Tuning a minibinder against a bacterial IrrE N-terminal-like domain

The surface this binder covers is an exposed β-strand edge with a patch of aliphatic and aromatic side chains beside it, bordered by a helix and by loops that carry charged residues. It belongs to a bacterial IrrE N-terminal-like domain-containing protein, and the binder is a 65-residue miniprotein.

Target sequence: MPCRTLVLLGGVMFKYIKKCALKTLQSNNISEFPIPIYAIEQIIIDHYFDIVIIPTLRKSCVFDQTLFVANLPDTEFRISLAHELGHILMHDFFIHSSRFEAQANAFAAYFLMPPSMFEGDLKQLNEWDLAEKYGVPVESIIKRAALITELSNKEMRIF

Starting binder: MSKSKYLVLRYGNVTIPIPVPPDFDPEADLLYARAAKALLDAYRRENGLPDDERRPFDVSYVEAR

Computed backbone of the complex, before any changes:
């Protein structure tokens, strides 16, 4: 049973993803939360991607150095942009996989809700207050909180 | 029935309607995105848009009589 291998690989990958997200925040001098949508757009553009808004688009996608997104409410738009930024920074768009989708989701979670702020905030704020502070859907708060539990559990499995 | 179909590119104050074929389906996401990409590429080529003026583009669909 490759349980230990899966836990170790998962832990290493999540630490890499977290490091990438925090480096991106630092490199772009991002200190305002919720992160302004224009700041995320500027990072994408600085990587030579065009952004095209198609109001009726059901699912965002990236091809030919171009990000295609729907015109979503700000909370959904912010998380969608951060997700695609994860792909831009970490993935070869030549290869597509569900694992890359999970990694982009983890990147967006760490980027929009950094550990240094979120873990303390979680002790004092409910999910609705957190969603407002970080400008993301409540579902994203729940998923972000689950990352703490999963990483902590994996680190404690060494027994 | 001869309703004209357009994709409308918006960038800053610029609005450019471009006709599309009668069989264009705005609900076919991938084909829509590819048409929008072609429109953006043509616009940049014709206007010599510099790389540092990359801003989000809106590409919406309209029908007109």
């Amino acid at each position: 049973m490759p349980c230990r291998t899966l836990v170790l690989l998962g832990g290493v990958m999540f630490k890499y993803i977290k490091k990438c997200a925090l480096k991106t925040l630092q490199s772009n001098n991002i200190s305002e939360f919720p992160i302004p949508i224009y700041a995320i757009e500027q990072i994408i553009i600085d990587h030579y991607f065009d952004i095209v808004i198609i109001p009726t688009l059901r699912k965002s996608c990236v091809f030919d150095q171009t990000l295609f997104v729907a015109n979503l409410p700000d909370t959904e738009f912010r998380i969608s942009l951060a997700h695609e930024l994860g792909h831009i920074l970490m993935h070869d768009f030549f290869i597509h996989s569900s694992r890359f989708e999970a990694q982009a989701n983890a990147f967006a979670a760490y980027f929009l809700m950094p550990p240094s702020m979120f873990e303390g905030d979680l002790k004092q704020l409910n999910e609705w207050d957190l969603a407002e502070k970080y400008g993301v859907p409540v579902e994203s708060i729940i998923k972000r909180a689950a990352l703490i539990t999963e990483l902590s559990n994996k680190e404690m499995r060494i027994f | 029935m001869s309703k004209s179909k357009y994709l409308v590119l918006r960038y800053g104050n610029v609005t450019i309607p471009i006709p599309v074929p009668p069989d264009f389906d705005p609900e076919a996401d991938l084909l829509y995105a590819r048409a929008a990409k072609a429109l953006l590429d043509a616009y940049r080529r014709e206007n010599g848009l510099p790389d540092d003026e990359r801003r989000p583009f809106d590409v919406s669909y309209v029908e007109a009589r």

All structures and outcomes here are computed, reflecting the predicted quality of the interface with no experiment behind them.

In the starting model, the binder's first helix lies across target Ile54, Phe63 and Phe68, while its third strand pairs with the backbone of target Ile51 and Ile53. Salt bridges join binder Asp29 to target Arg58, and binder Arg44 and Arg54 to target Asp50. Every mutation is in the binder, and each mutant is made from and compared with the parent, meaning the best design so far.

1. Threonine in place of Ser60 lowers predicted affinity sharply. In the parent, this third-strand serine rests against target Pro55, but the mutant cannot be placed on the target with confidence. Threonine keeps the hydroxyl and adds a methyl group, so one possible reading is that a branched side chain fits poorly here.

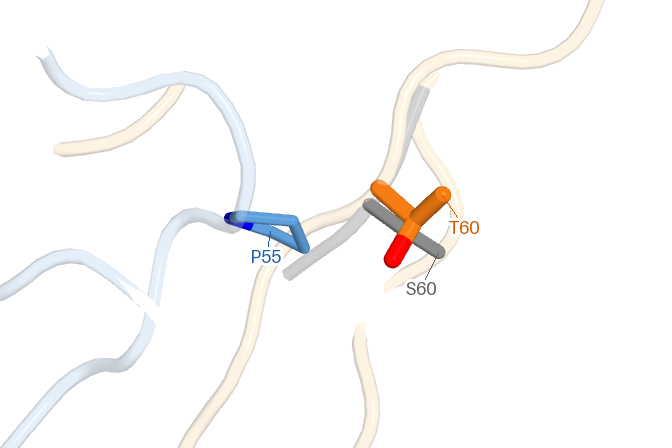
Threonine in place of Ser60, overlaid on the parent's pose near target Pro55, with the old side chain gray, the new one orange and target residues blue. Here and below, any dashes link polar atoms that lie close in one sampled model; the discussion ignores those that don't recur across predictions.

2. With leucine in place of Tyr32, predicted affinity is lower. Either side chain reaches from the first helix to target Ile54. Elsewhere, binder Asp29 gains a hydrogen bond to the backbone of target Lys59, and binder Arg54 loses touch with target Tyr48. A flat ring may cover the isoleucine better than leucine does, though the contacts alone do not settle it.

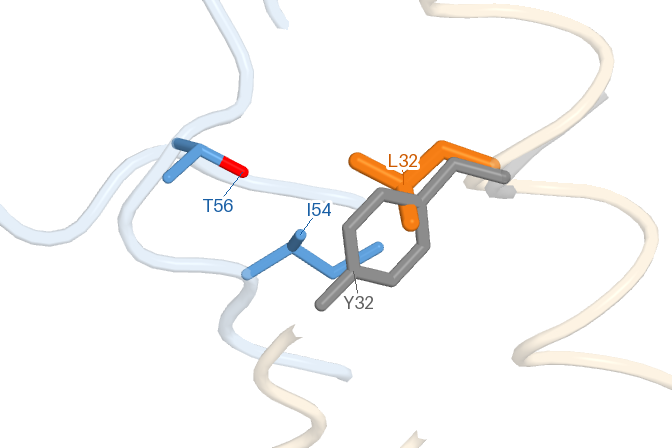
Leucine in place of Tyr32, beside target Ile54 and Thr56.

3. Leucine in place of Ala33 has a strongly negative predicted effect. The alanine sits on the first helix with its methyl against target Phe63 and Phe68, and no reliable complex emerges with leucine. A hydrophobic patch does not always have room for a larger hydrophobic residue, and here the extra bulk probably holds the helix off the surface.

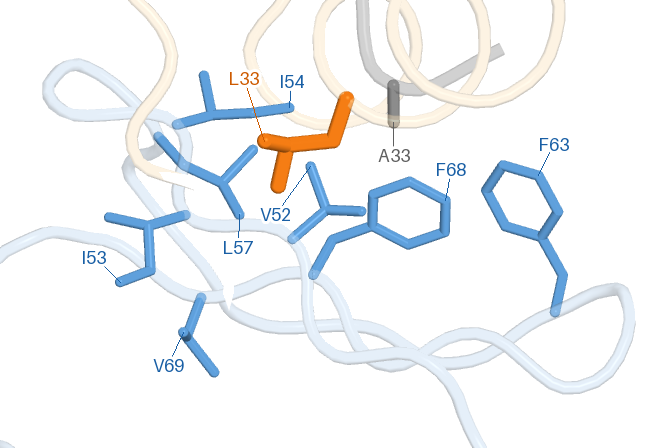
Leucine in place of Ala33, overlaid on the parent's pose among target residues including Val52, Ile54, Phe63 and Phe68.

4. For glutamine in place of Arg44, predicted affinity is much lower. The arginine extends from the first helix to form a salt bridge with target Asp50, whereas the mutant has no convincing bound arrangement. Glutamine can donate hydrogen bonds but is shorter and neutral, which suggests that charge, reach or both matter.

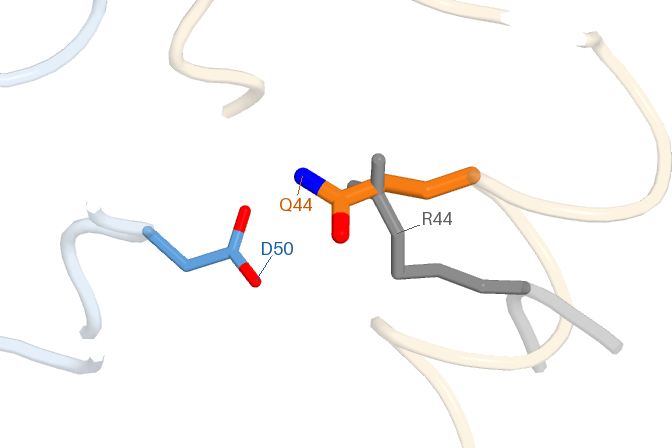
Glutamine in place of Arg44, overlaid on the parent's pose near target Asp50.

5. Glycine in place of Asp58 gives a large drop in predicted affinity. The aspartate only grazes target Ile53 and Pro55, yet the binder's placement becomes uncertain without it. The likely cause lies in the backbone: this position is within the strand that pairs with the target, and flexible glycine tends to destabilize strands.

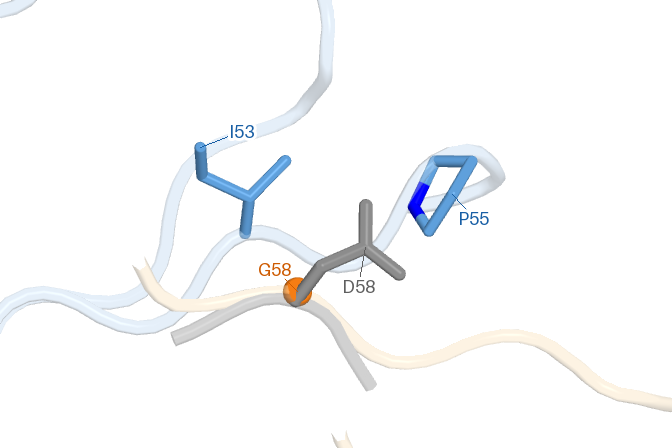
Glycine in place of Asp58, overlaid on the parent's pose near target Ile53 and Pro55.

6. Threonine in place of Asp58 gives higher predicted affinity. Where aspartate hardly reaches target Ile53 and Pro55, threonine packs against both. Its β-branched shape favors a strand, and its methyl plausibly suits these nonpolar neighbors better than a carboxylate does. This mutant becomes the parent.

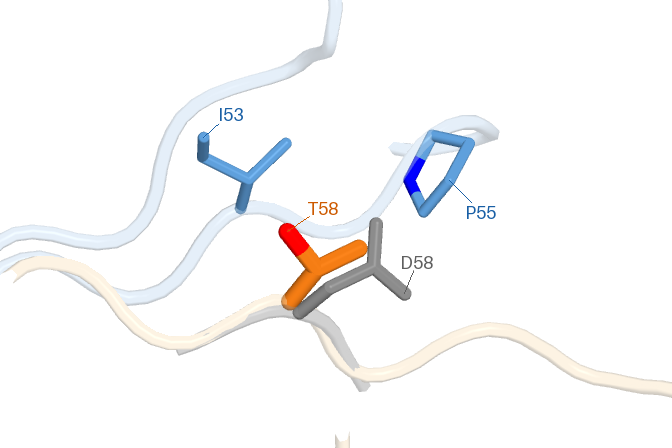
Threonine in place of Asp58, beside target Ile53 and Pro55.

7. This mutant combines phenylalanine in place of Tyr32 with arginine in place of Lys37, and the predicted effect is strongly negative. Phenylalanine keeps the contact with target Ile54. Further along the helix, the parent's lysine lies against target Phe63, Asp64 and Phe68 and hydrogen bonds to Thr66. Arginine retains target Thr66 and Phe68 but exchanges the others for a salt bridge to Asp50, while binder Leu30 picks up target Phe63. That rearrangement may be costly, but this pair alone cannot show which mutation is responsible.

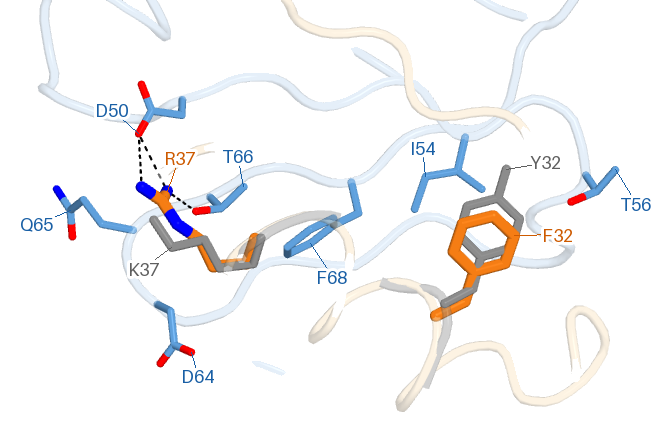
Phenylalanine in place of Tyr32 and arginine in place of Lys37, with target residues including Asp50, Ile54, Thr66 and Phe68.

8. Alanine in place of Lys37, together with glutamine in place of Arg44, leaves predicted affinity far lower. The helix gives up both the long side chain lying over the target's aromatic patch and its charged partner for target Asp50, and no trustworthy pose results. The glutamine was already damaging alone in mutant 4, so this says little about the alanine.

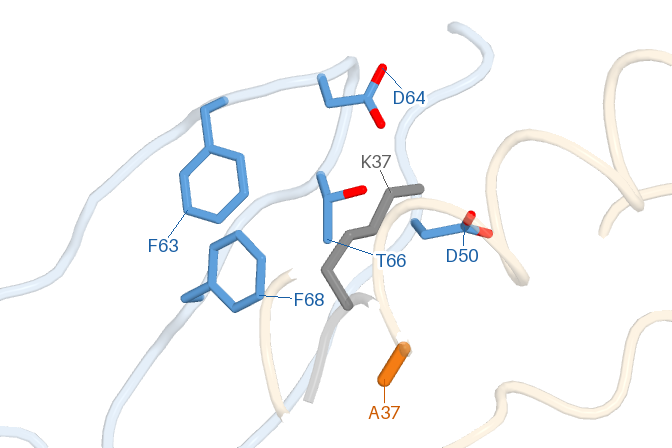
Alanine in place of Lys37, overlaid on the parent's pose near target Asp50, Phe63, Asp64, Thr66 and Phe68.

9. Arginine in place of Lys37, now alone, has a negative predicted effect. Again it bridges to target Asp50 and keeps Thr66 and Phe68, at the expense of packing on Phe63 and Asp64. The extra salt bridge may be worth little because binder Arg44 and Arg54 already engage that aspartate. The loss is milder than in mutant 7, suggesting that the phenylalanine adds to the penalty in that combination.

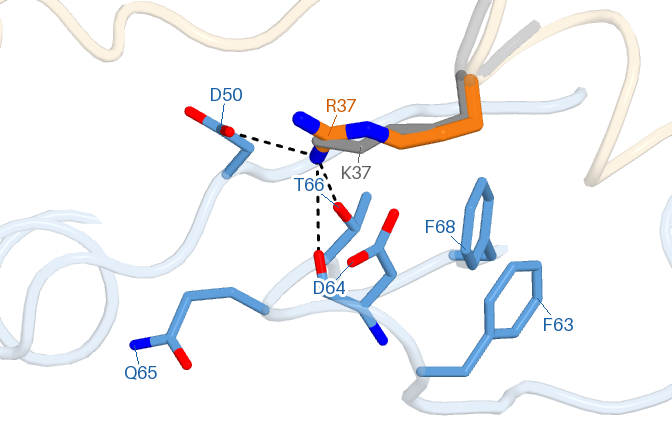
Arginine in place of Lys37, with target residues including Asp50, Phe63, Asp64, Thr66 and Phe68.

10. With glutamate in place of Arg54 and isoleucine in place of Phe57, predicted affinity falls steeply. In the parent, the loop arginine lies along target Ile45 and Tyr48, hydrogen bonds to the latter's backbone and pairs with target Asp50. Binder Phe57 makes main-chain hydrogen bonds to target Ile51 and Ile53. The mutant cannot be docked confidently. Repulsion between glutamate and the target aspartate is a reasonable suspect, but losing the ring could also contribute.

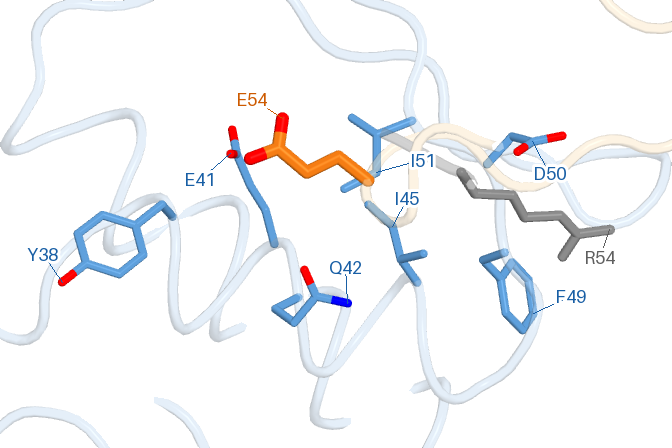
Glutamate in place of Arg54, overlaid on the parent's pose near target residues including Glu41, Ile45, Phe49 and Asp50.

11. Serine in place of Thr58 makes predicted affinity much lower. Threonine's packing on target Ile53 and Pro55 dwindles to a faint touch on Ile53. Since serine keeps the hydroxyl, the comparison points to the methyl group, acting through packing, strand preference or both.

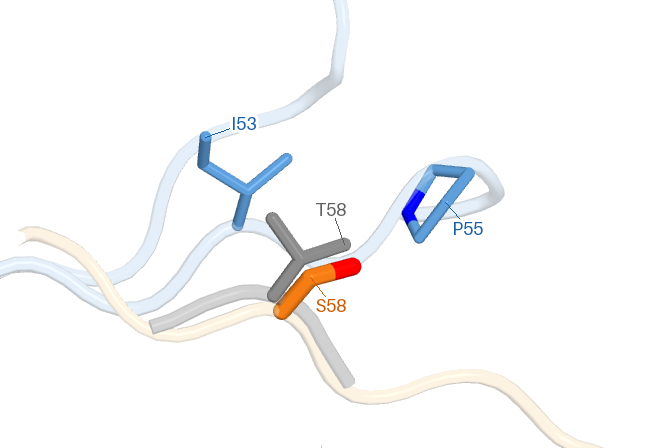
Serine in place of Thr58, beside target Ile53 and Pro55.

12. For lysine in place of Phe57, the predicted effect is large and negative. The parent's hydrogen bonds from here to target Ile51 and Ile53 use the backbone, so lysine could make them in principle, yet the model finds no dependable binding mode. The ring may help to hold this strand in shape, a job that a flexible, charged side chain would do poorly.

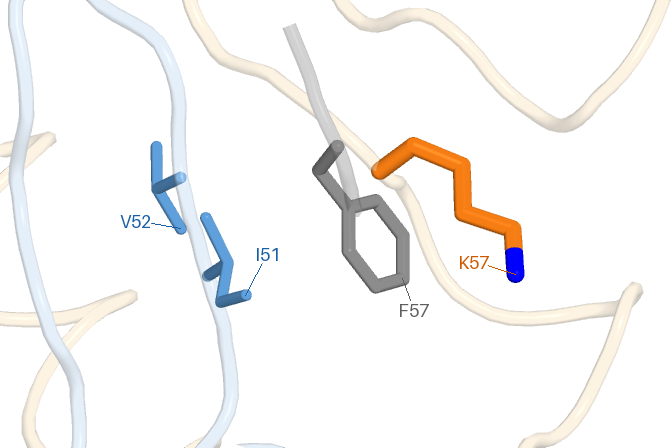
Lysine in place of Phe57, overlaid on the parent's pose near target Ile51 and Val52.

13. Tyrosine in place of Arg55 lowers predicted affinity greatly. The arginine, in the loop leading into the third strand, only brushes target Ile45 and Ile51, and the mutant's position on the target is unresolved. Such slight contacts do not explain the loss, although a bulky ring might disturb the loop.

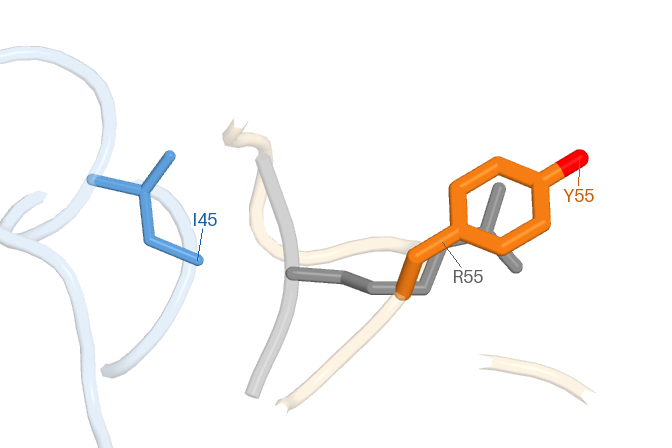
Tyrosine in place of Arg55, overlaid on the parent's pose near target Ile45.

14. Putting aspartate in place of Arg44 has a strongly negative predicted effect. A short acidic side chain replaces the salt-bridge partner of target Asp50, and no credible complex is obtained. Like charges may repel, but neutral glutamine also fares badly, so losing the arginine could be explanation enough.

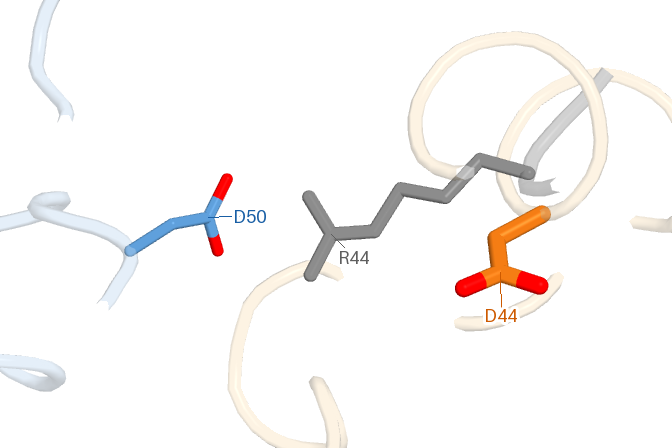
Aspartate in place of Arg44, overlaid on the parent's pose near target Asp50.

15. With leucine in place of Ile16 and valine in place of Pro56, predicted affinity is higher. Position 16, in the second strand, has no lasting contact with the target either way, and valine packs on target Glu41 and Ile51 as proline does. The differences appear elsewhere: binder Asp52 meets target Tyr48, binder Arg54 hydrogen bonds to the backbone of target Gln65, and the backbone of binder Arg55 bonds to target Asp50. Binder Lys37 loses its hydrogen bond to target Thr66. Removing proline's constraint at the start of the third strand may let the preceding loop settle, but neither mutation is tested alone. Both pass into the new parent.

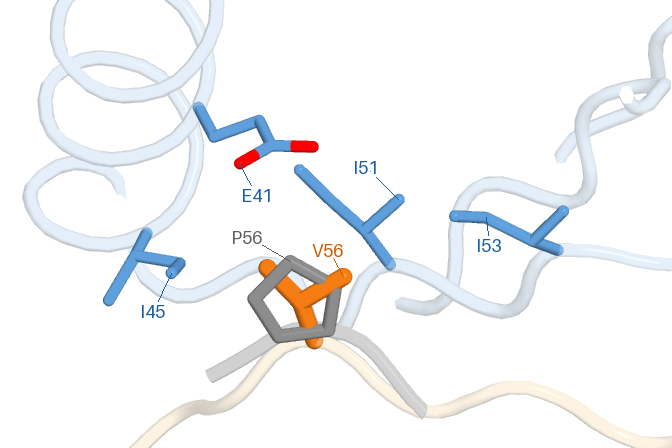
Valine in place of Pro56, with target Glu41, Ile45, Ile51 and Ile53.

16. Serine in place of Arg55 has a positive predicted effect. Both residues use their backbone to hydrogen bond with target Asp50 and Ile51, so the contacts do not account for the gain. A small polar residue may simply sit more easily in this loop, which would also fit the tyrosine result. The serine is carried forward.

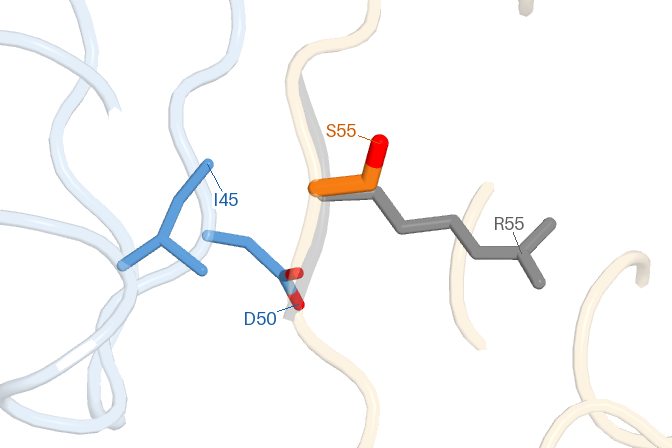
Serine in place of Arg55, near target Ile45 and Asp50.

17. Phenylalanine in place of Tyr32 plus tyrosine in place of Phe57 leaves predicted affinity about the same. Position 32 still touches target Ile54, and position 57 still lies against target Asp50 while pairing with Ile51 and Ile53. Hydrogen bonds appear from binder Asp29 to the backbone of target Lys59 and from binder Lys37 to target Thr66, while that from binder Arg54 to target Gln65 disappears. The exchanged rings seem to be tolerated together, and the parent stays as it is.

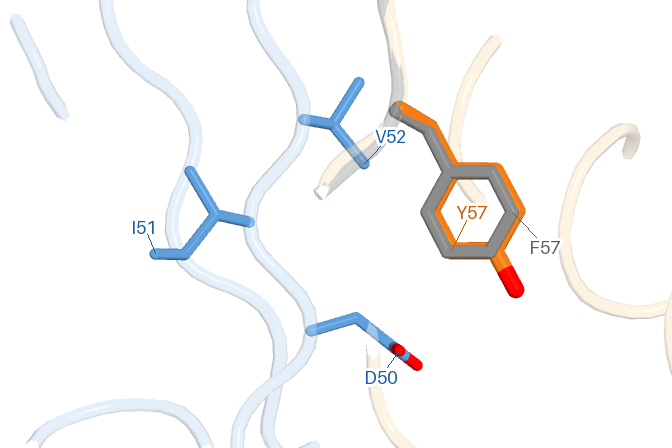
Tyrosine in place of Phe57, with target Asp50, Ile51 and Val52.

18. For phenylalanine in place of Tyr32 alone, the predicted effect is roughly neutral. Packing on target Ile54 persists, and binder Asp29 again reaches the backbone of target Lys59. Taken with the leucine mutant, this suggests that the ring matters more than its hydroxyl, at least while Lys37 is present. The mutation is not kept.

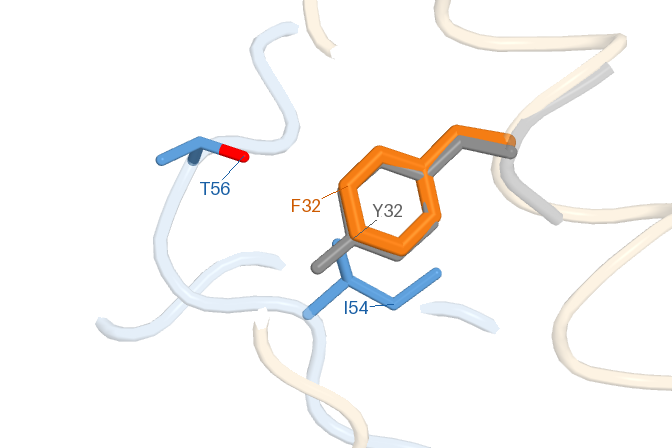
Phenylalanine in place of Tyr32, beside target Ile54 and Thr56.

The best design overall is mutant 16, whose modelled interface is confident and whose predicted affinity is far higher than that of the starting binder. It carries leucine in place of Ile16, serine in place of Arg55, valine in place of Pro56 and threonine in place of Asp58.

Final binder: MSKSKYLVLRYGNVTLPIPVPPDFDPEADLLYARAAKALLDAYRRENGLPDDERSVFTVSYVEAR

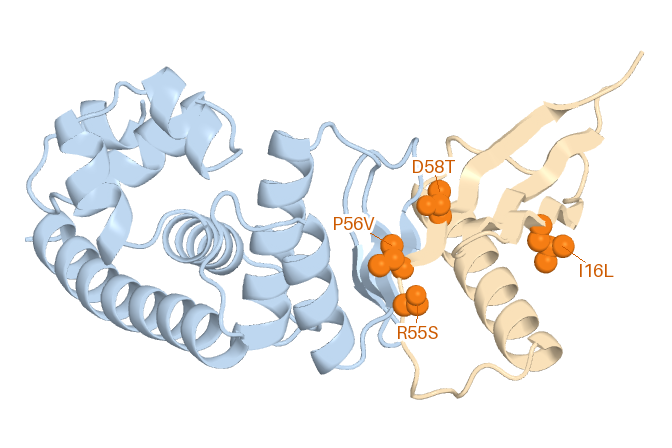
The whole final complex, with the target pale blue, the binder pale orange and the side chains that differ from the start as orange spheres.

Against this target, the predictions favor a binder that pairs a well-formed strand with target Ile51 and Ile53, here through the backbone of binder positions 55, 57 and 59. Along that stretch they prefer a small serine at 55, an aromatic ring at 57, threonine at 58 to pack on target Ile53 and Pro55, and serine over threonine at 60. Valine at 56 is favored too, though only shown together with leucine at 16.

On the binder's helix, they favor an aromatic residue at 32 against target Ile54, a small alanine at 33 against target Phe63 and Phe68, and lysine over arginine at 37. Target Asp50 is best met by arginines at binder positions 44 and 54, with the cleaner evidence for 44. The changes to avoid are added bulk at 33, tyrosine at 55, lysine at 57, glycine or serine at 58, and neutral or acidic replacements for the arginines facing that aspartate.